The target was a bacterial protein containing a polymerase beta nucleotidyltransferase domain, and the sequence used may cover just one domain.

Target sequence: MITKNEKEIILRCAQEYNVSSIYLFGSSSEEKIEANDIDIGVKGIEPKSFFKFYAELVKKLPKPVDLVDLSKKSLFNKLIEETGVRIYG

The binder began as a 68-residue miniprotein with two helices: SSEKMYYAMQVLKNLPKQLIADAIYIYNEEVKERGPGNVDKKKVAKKIIKSAKKRIKNAMEVVEDILN

A model of the two together, with the target as the first chain:
Amino acid sequence: MITKNEKEIILRCAQEYNVSSIYLFGSSSEEKIEANDIDIGVKGIEPKSFFKFYAELVKKLPKPVDLVDLSKKSLFNKLIEETGVRIYG
Amino acid sequence: SSEKMYYAMQVLKNLPKQLIADAIYIYNEEVKERGPGNVDKKKVAKKIIKSAKKRIKNAMEVVEDILN
Repeated sequence: MITKNEKEIILRCAQEYNVSSIYLFGSSSEEKIEANDIDIGVKGIEPKSFFKFYAELVKKLPKPVDLVDLSKKSLFNKLIEETGVRIYG
Repeated sequence: SSEKMYYAMQVLKNLPKQLIADAIYIYNEEVKERGPGNVDKKKVAKKIIKSAKKRIKNAMEVVEDILN
């Protein structure tokens, strides 16, 4: 699971970029003491903003960031939405 | 600076992941439409190329902004 500070950073960035929702997945969504990577799915982000949003998260977060665009339906994205933890939207 | 280079490299590292995800999505949509084994390969290839060009353009704009 991510820390409270990491979550707060993600939520502020989500608001700044007007995204619809944010999901945590992988180790970031598990009830472990600490996650090694921050695994994030984003839904409803403007296509031109996706990599800007990713770069901002990389700059502000203290761990490697994996960002997935959930805008398109796929088996992997559906699994993230079904089994991940929605923290925004 | 070395921070800017690191951020730009992370964008470049993430880009192939999005290209692969988009290609899989496009292929799977064609399978849903026509059934497995009946995929219109030329139609799929055109969609994949168009999608990739847009993703690459968006990523490169961010890399340029980071390094400039």

The site centered on a target helix bearing the hydrophobic side chains F50, F51, Y54 and V58. Beside it ran a strand, V65 to L67, offering backbone groups and the acidic D66, followed by a loop carrying K72 and K73.

At the start, binder helix 1 stretched across this surface, from Y7 against target V58 and K59 to D22 and Y25 at the lysine loop. Binder V11, L15 and Q18 surrounded target F51, together with A59 and V62 from helix 2. All structures and binding outcomes here were computed, and none was measured.

## Trial 1: Y7A+V11I+Y25T+A59V

The combination Y7A+V11I+Y25T+A59V was strongly disfavored by the calculation. It removed the tyrosines at both ends of the interface and enlarged two binder residues touching target F51. The variant could not be placed reliably, and no single replacement could be blamed. The starting sequence remained the working design.

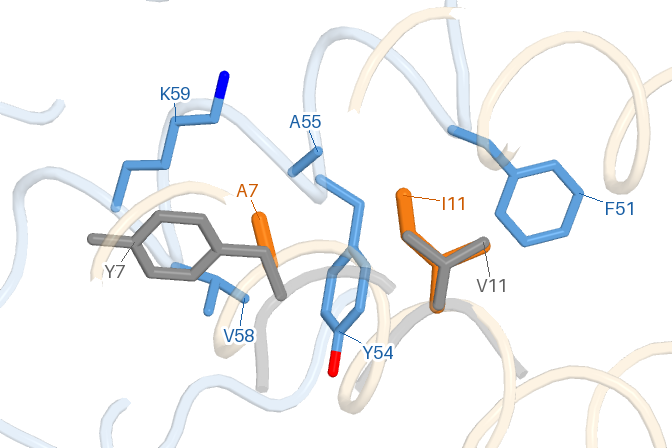
V11I and Y7A, laid onto the earlier pose, with old side chains gray, new ones orange, and target F51, Y54, A55, V58 and K59 blue. Each close-up shows one of several predicted models, with close polar atoms joined by dashes; the text counts only contacts that most of the models share.

## Trial 2: Y25M

Y25M gave a predicted loss and was dropped. The tyrosine had rested against target K72 and K73, whereas the methionine variant had no dependable placement. A flat ring may support the long lysine side chains better than a flexible thioether does.

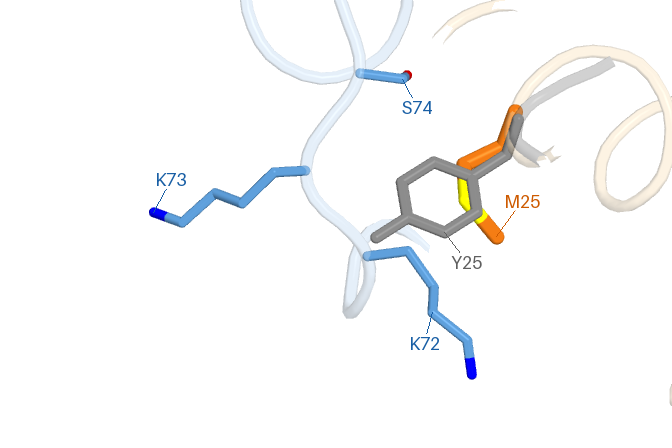
Y25M beside target K72, K73 and S74.

## Trial 3: N14D

N14D was expected to reduce affinity sharply. The asparagine had touched target Y54 and hydrogen-bonded to the backbone of L67, and without it the binding mode became uncertain. Aspartate is similar in shape, so the likely trouble was a negative charge partly buried near target D66.

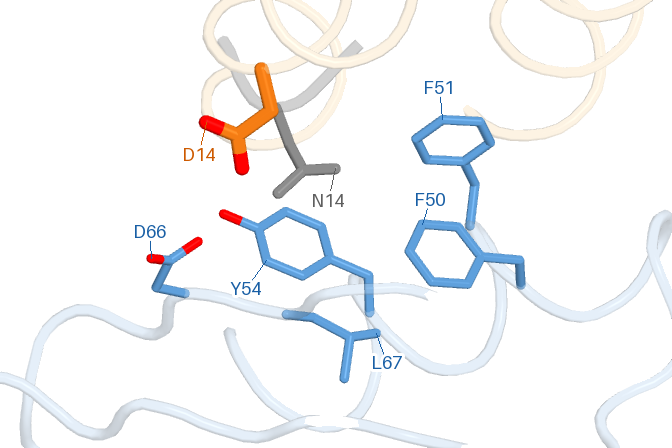
N14D, laid onto the earlier pose, near target Y54, D66 and L67.

## Trial 4: Y7W+K13R+P36A+K54E

The calculation favored Y7W+K13R+P36A+K54E, and all four replacements entered the working design. W7 lay against target V58 and K59 as the tyrosine had, while the other three positions made no consistent target contact before or after. The larger indole may have covered that patch better, but its contribution was never isolated.

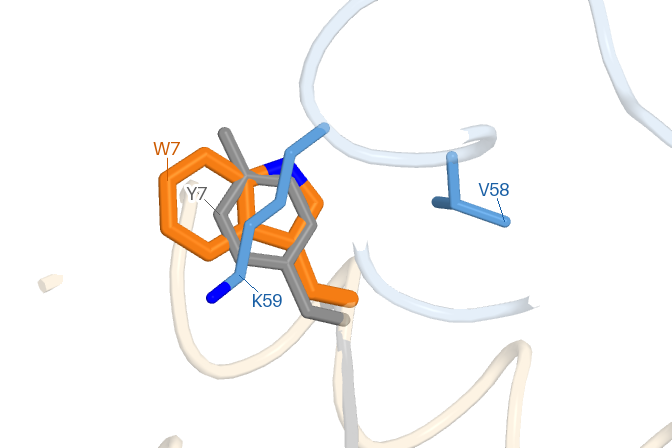
Y7W with target V58 and K59.

## Trial 5: L15F

A large predicted loss followed L15F. The leucine had sat against target F51, and the variant found no convincing orientation. Phenylalanine kept the position hydrophobic, but its wide, rigid ring probably did not fit the available space.

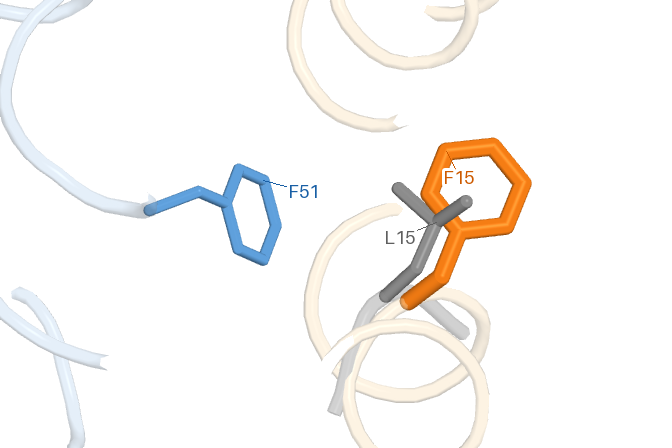
L15F, laid onto the earlier pose, next to target F51.

## Trial 6: R55Y

R55Y was expected to enhance affinity and was carried forward. On helix 2, the arginine had formed a salt bridge with target D69 but also sat near the positive K72. Tyrosine instead hydrogen-bonded to K72 and leaned on F51. Relief of repulsion and added aromatic packing plausibly outweighed the lost ion pair.

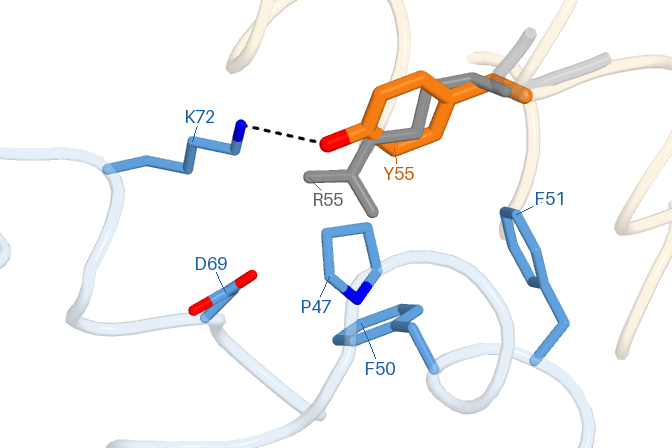
R55Y among target F50, F51, D69 and K72.

## Trial 7: N14Q

N14Q brought a predicted gain and joined the working design. The asparagine by then touched only target Y54. Glutamine, one methylene longer, also reached F51 and hydrogen-bonded to the L67 backbone, while binder Q18 gave up its own bond there. The extra reach seemed useful in this setting.

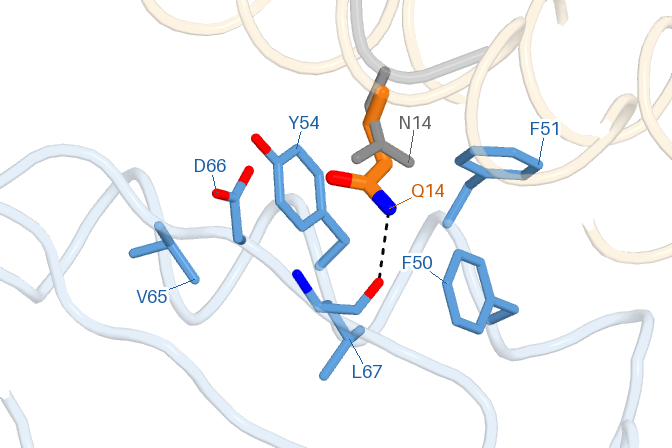
N14Q with target F51, Y54 and the strand from V65 to L67.

## Trial 8: Q10Y

Q10Y was heavily disfavored by the calculation. The glutamine had lain against target Y54 and V58, with its backbone hydrogen-bonded to Y54. Tyrosine retained the packing and added P64, but lost the hydrogen bond. Accommodating the ring may have shifted the binder helix.

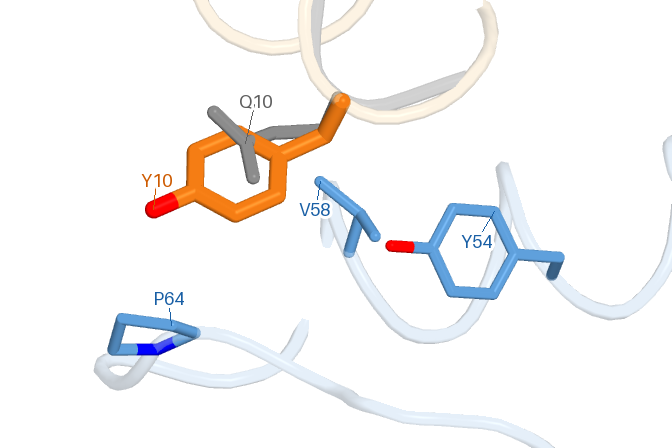
Q10Y beside target Y54, V58 and P64.

## Trial 9: Q10F

Q10F also produced a large predicted loss, and no trustworthy arrangement replaced the glutamine's contacts with target Y54 and V58. Since rings with and without a hydroxyl both fared badly, aromatic bulk was the likelier problem.

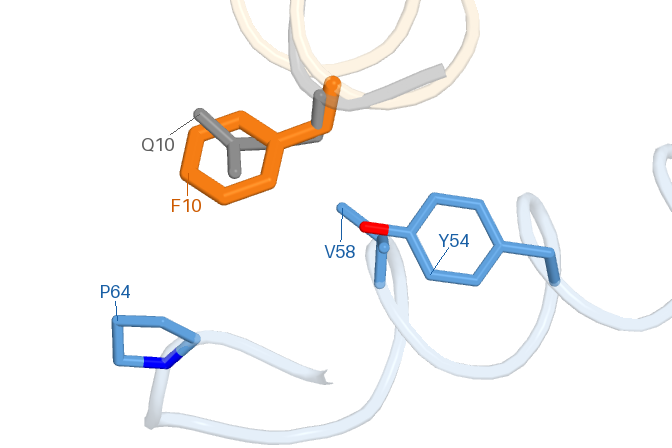
Q10F beside target Y54, V58 and P64.

## Trial 10: Q18T

Q18T was favored by the calculation and kept. Threonine touched target F50 and F51 as glutamine had, while binder D22 lost its salt bridge and Y55 its hydrogen bond to target K72. These contacts did not explain the gain, though a shorter side chain may cost less to immobilize.

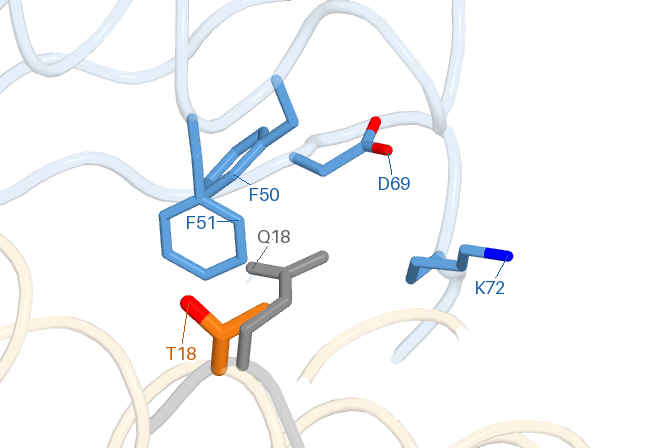
Q18T near target F50, F51, D69 and K72.

## Trial 11: L15E

With L15E, affinity was expected to fall steeply. Glutamate still touched target F51, binder V11 picked up target A55, and binder D22 recovered its salt bridge with K72. These additions apparently could not pay for stripping water from a carboxylate beside a hydrophobic ring, and leucine stayed.

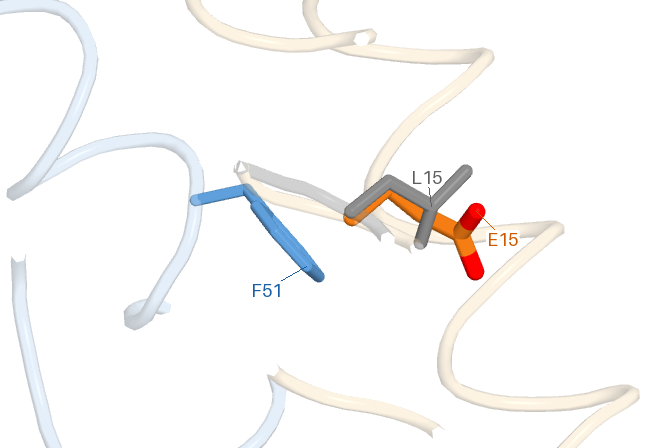
L15E next to target F51.

## Trial 12: A59Y

The calculation strongly disfavored A59Y. The alanine had met target F51 directly from helix 2, and the tyrosine variant could not be positioned with confidence. Where a methyl group already reached the target, a phenol ring probably held the surfaces apart.

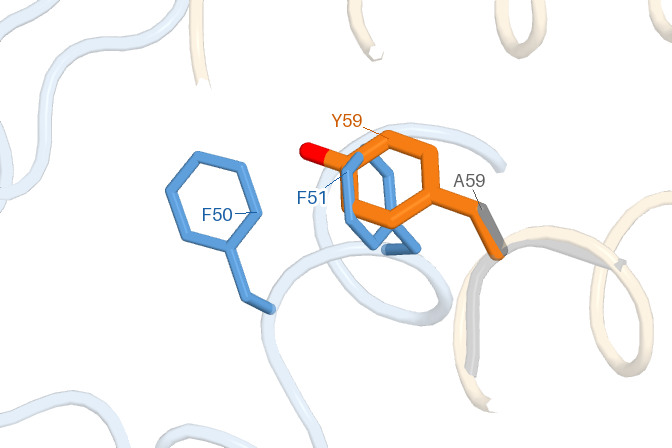
A59Y, laid onto the earlier pose, with target F50 and F51.

## Trial 13: Q10R

Q10R was expected to reduce affinity. Arginine preserved the backbone hydrogen bond to target Y54 and the contact with V58, adding packing against Y54 and P64 and a hydrogen bond to the V65 backbone. Binder D22 regained target K72, but binder R13 lost a salt bridge it had by then formed with target D66. The neighboring arginines may have interfered with each other.

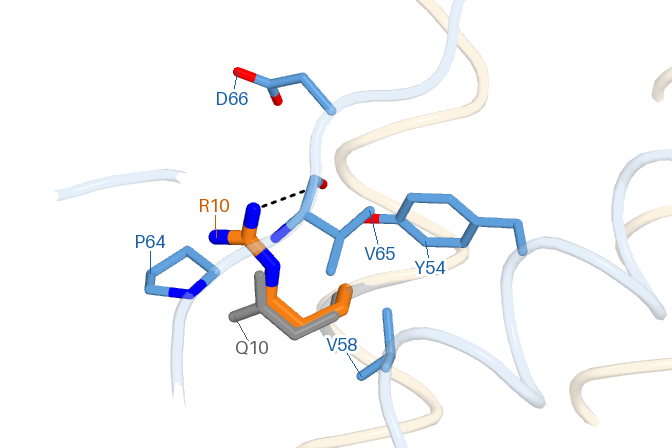
Q10R among target Y54, V58, P64, V65 and D66.

## Trial 14: Q10L+Y55L+A59S+I66D

Q10L+Y55L+A59S+I66D led to a large predicted loss, with no reliable model of the complex. It altered the contact with target V58, changed two binder residues on F51, and put a charge where binder I66 had grazed target A55 and K59. Any of these could have contributed.

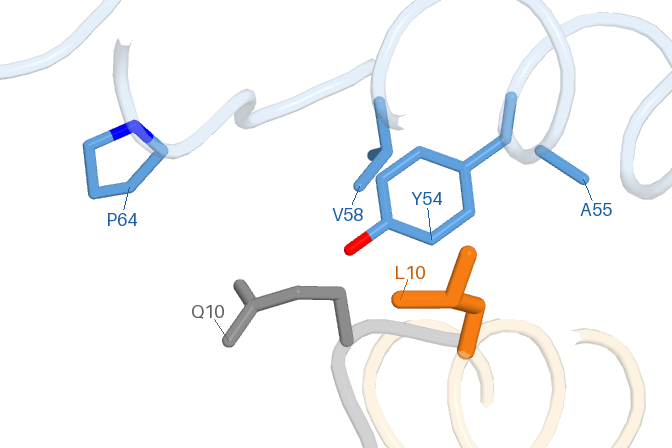
Q10L with target Y54, A55, V58 and P64.

## Trial 15: P16A

P16A yielded a predicted gain and was adopted. Neither residue made a lasting target contact. Elsewhere, binder V11 gained target A55, D22 paired again with K72 and Y25 reached S74, while T18 let go of F50. Proline interrupts helical hydrogen bonding, so alanine probably let helix 1 settle more regularly along the site.

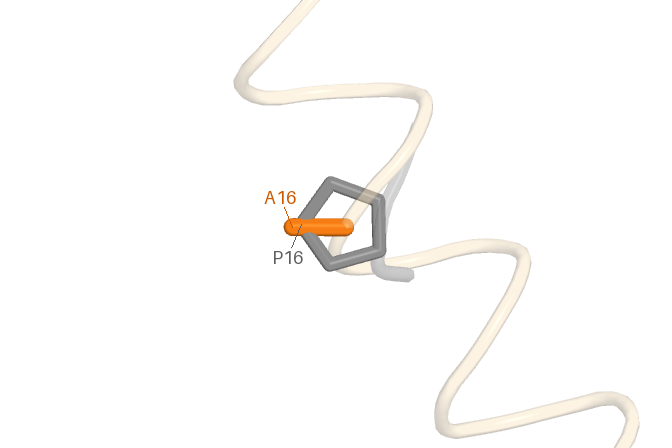
P16A, with no target residue close enough to be drawn.

## Trial 16: Q14M

Q14M left predicted affinity essentially unchanged, so glutamine stayed. Methionine kept the packing against target F51, Y54 and L67 and added D66, but lost the hydrogen bond to the L67 backbone. Binder R13 traded a salt bridge with target D37 for hydrogen bonds to Y54 and the V65 backbone. The exchanges seemed to cancel.

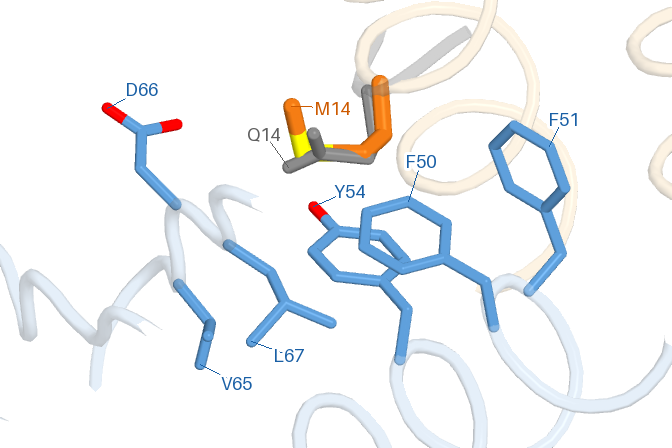
Q14M among target F51, Y54, V65, D66 and L67.

## Trial 17: A59M

A59M was disfavored by the calculation. Methionine touched target F51 as alanine had and found no new partner. The loss was milder than with tyrosine, consistent with a tight space that accommodated a flexible chain more readily than a ring but suited a methyl group best.

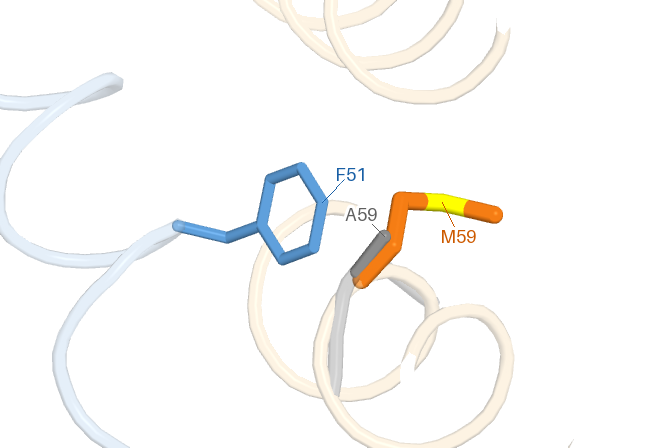
A59M next to target F51.

## Trial 18: Q14L

The calculation was largely indifferent to Q14L, which was not kept. Leucine added target F50 to the packing but could not hydrogen-bond to L67. Binder V11 and N58 gained contact with target F51 as T18 lost it, binder Q10 swapped its hydrogen bond to Y54 for packing, and binder R13 lost target D37. Hydrophobic contact apparently made up for the polar bonds.

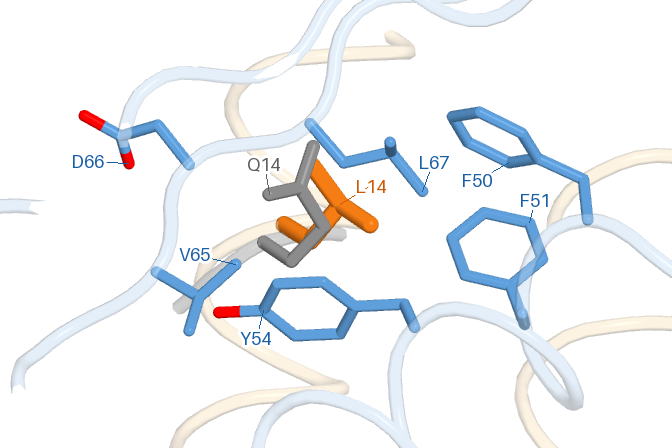
Q14L among target F50, F51, Y54 and L67.

## Trial 19: Q14N

Q14N, a return to the starting residue, made no appreciable predicted difference, and the working design stood. Asparagine held target Y54 and the L67 backbone bond but lost the packing against F51 and L67. Binder Q10 gained packing against Y54, and binder R13 lost target D37. Glutamine's earlier advantage may thus have depended on surroundings that Q18T and P16A had since changed.

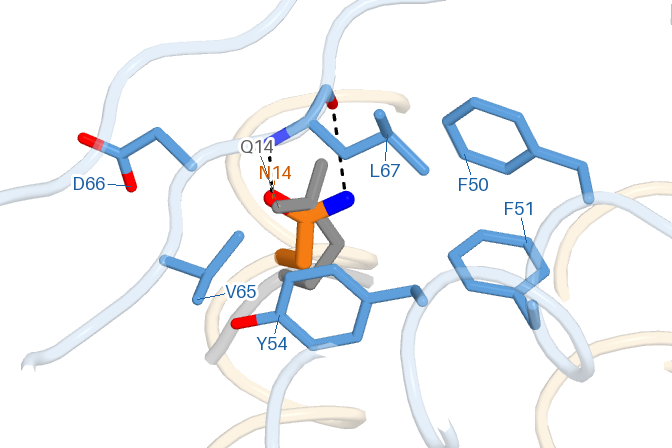
Q14N among target F51, Y54, D66 and L67.

## The final design

The best design came from trial 15 and carried Y7W+K13R+N14Q+P16A+Q18T+P36A+K54E+R55Y. The calculation strongly favored it over the start and modelled its interface with confidence.

Final sequence: SSEKMYWAMQVLRQLAKTLIADAIYIYNEEVKERGAGNVDKKKVAKKIIKSAKEYIKNAMEVVEDILN

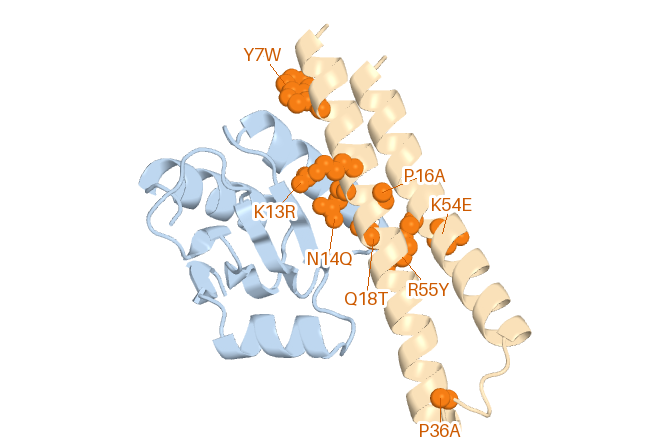
The final complex, with the target pale blue, the binder pale orange, and side chains that differ from the start as orange spheres.

## What the predictions favored

The predictions favored a close-fitting enclosure around target F51, built from binder Q14, L15, T18, Y55, A59 and V62. Leucine was preferred at 15, threonine over glutamine at 18, and the small alanine at 59. At 55, tyrosine served both target F51 and K72, its hydrogen bond to the lysine being present again in the final model.

Around target Y54 and V58, the favored binder offered Q10, V11 and an aromatic residue at 7, although tryptophan was introduced only alongside other replacements. Position 14 accepted uncharged glutamine, asparagine, methionine or leucine in the final background, so its hydrogen bond to target L67 appeared dispensable.

At the rim, binder R13 paired with target D37 and D66, K17 with D66, and D22 with K72, while Y25 covered the lysine loop and was preferred to methionine. The predictions argued against acidic side chains at binder positions 14 and 15, aromatic rings at 10, 15 and 59, arginine at 10, methionine at 59, and proline at 16 in the middle of the main binding helix.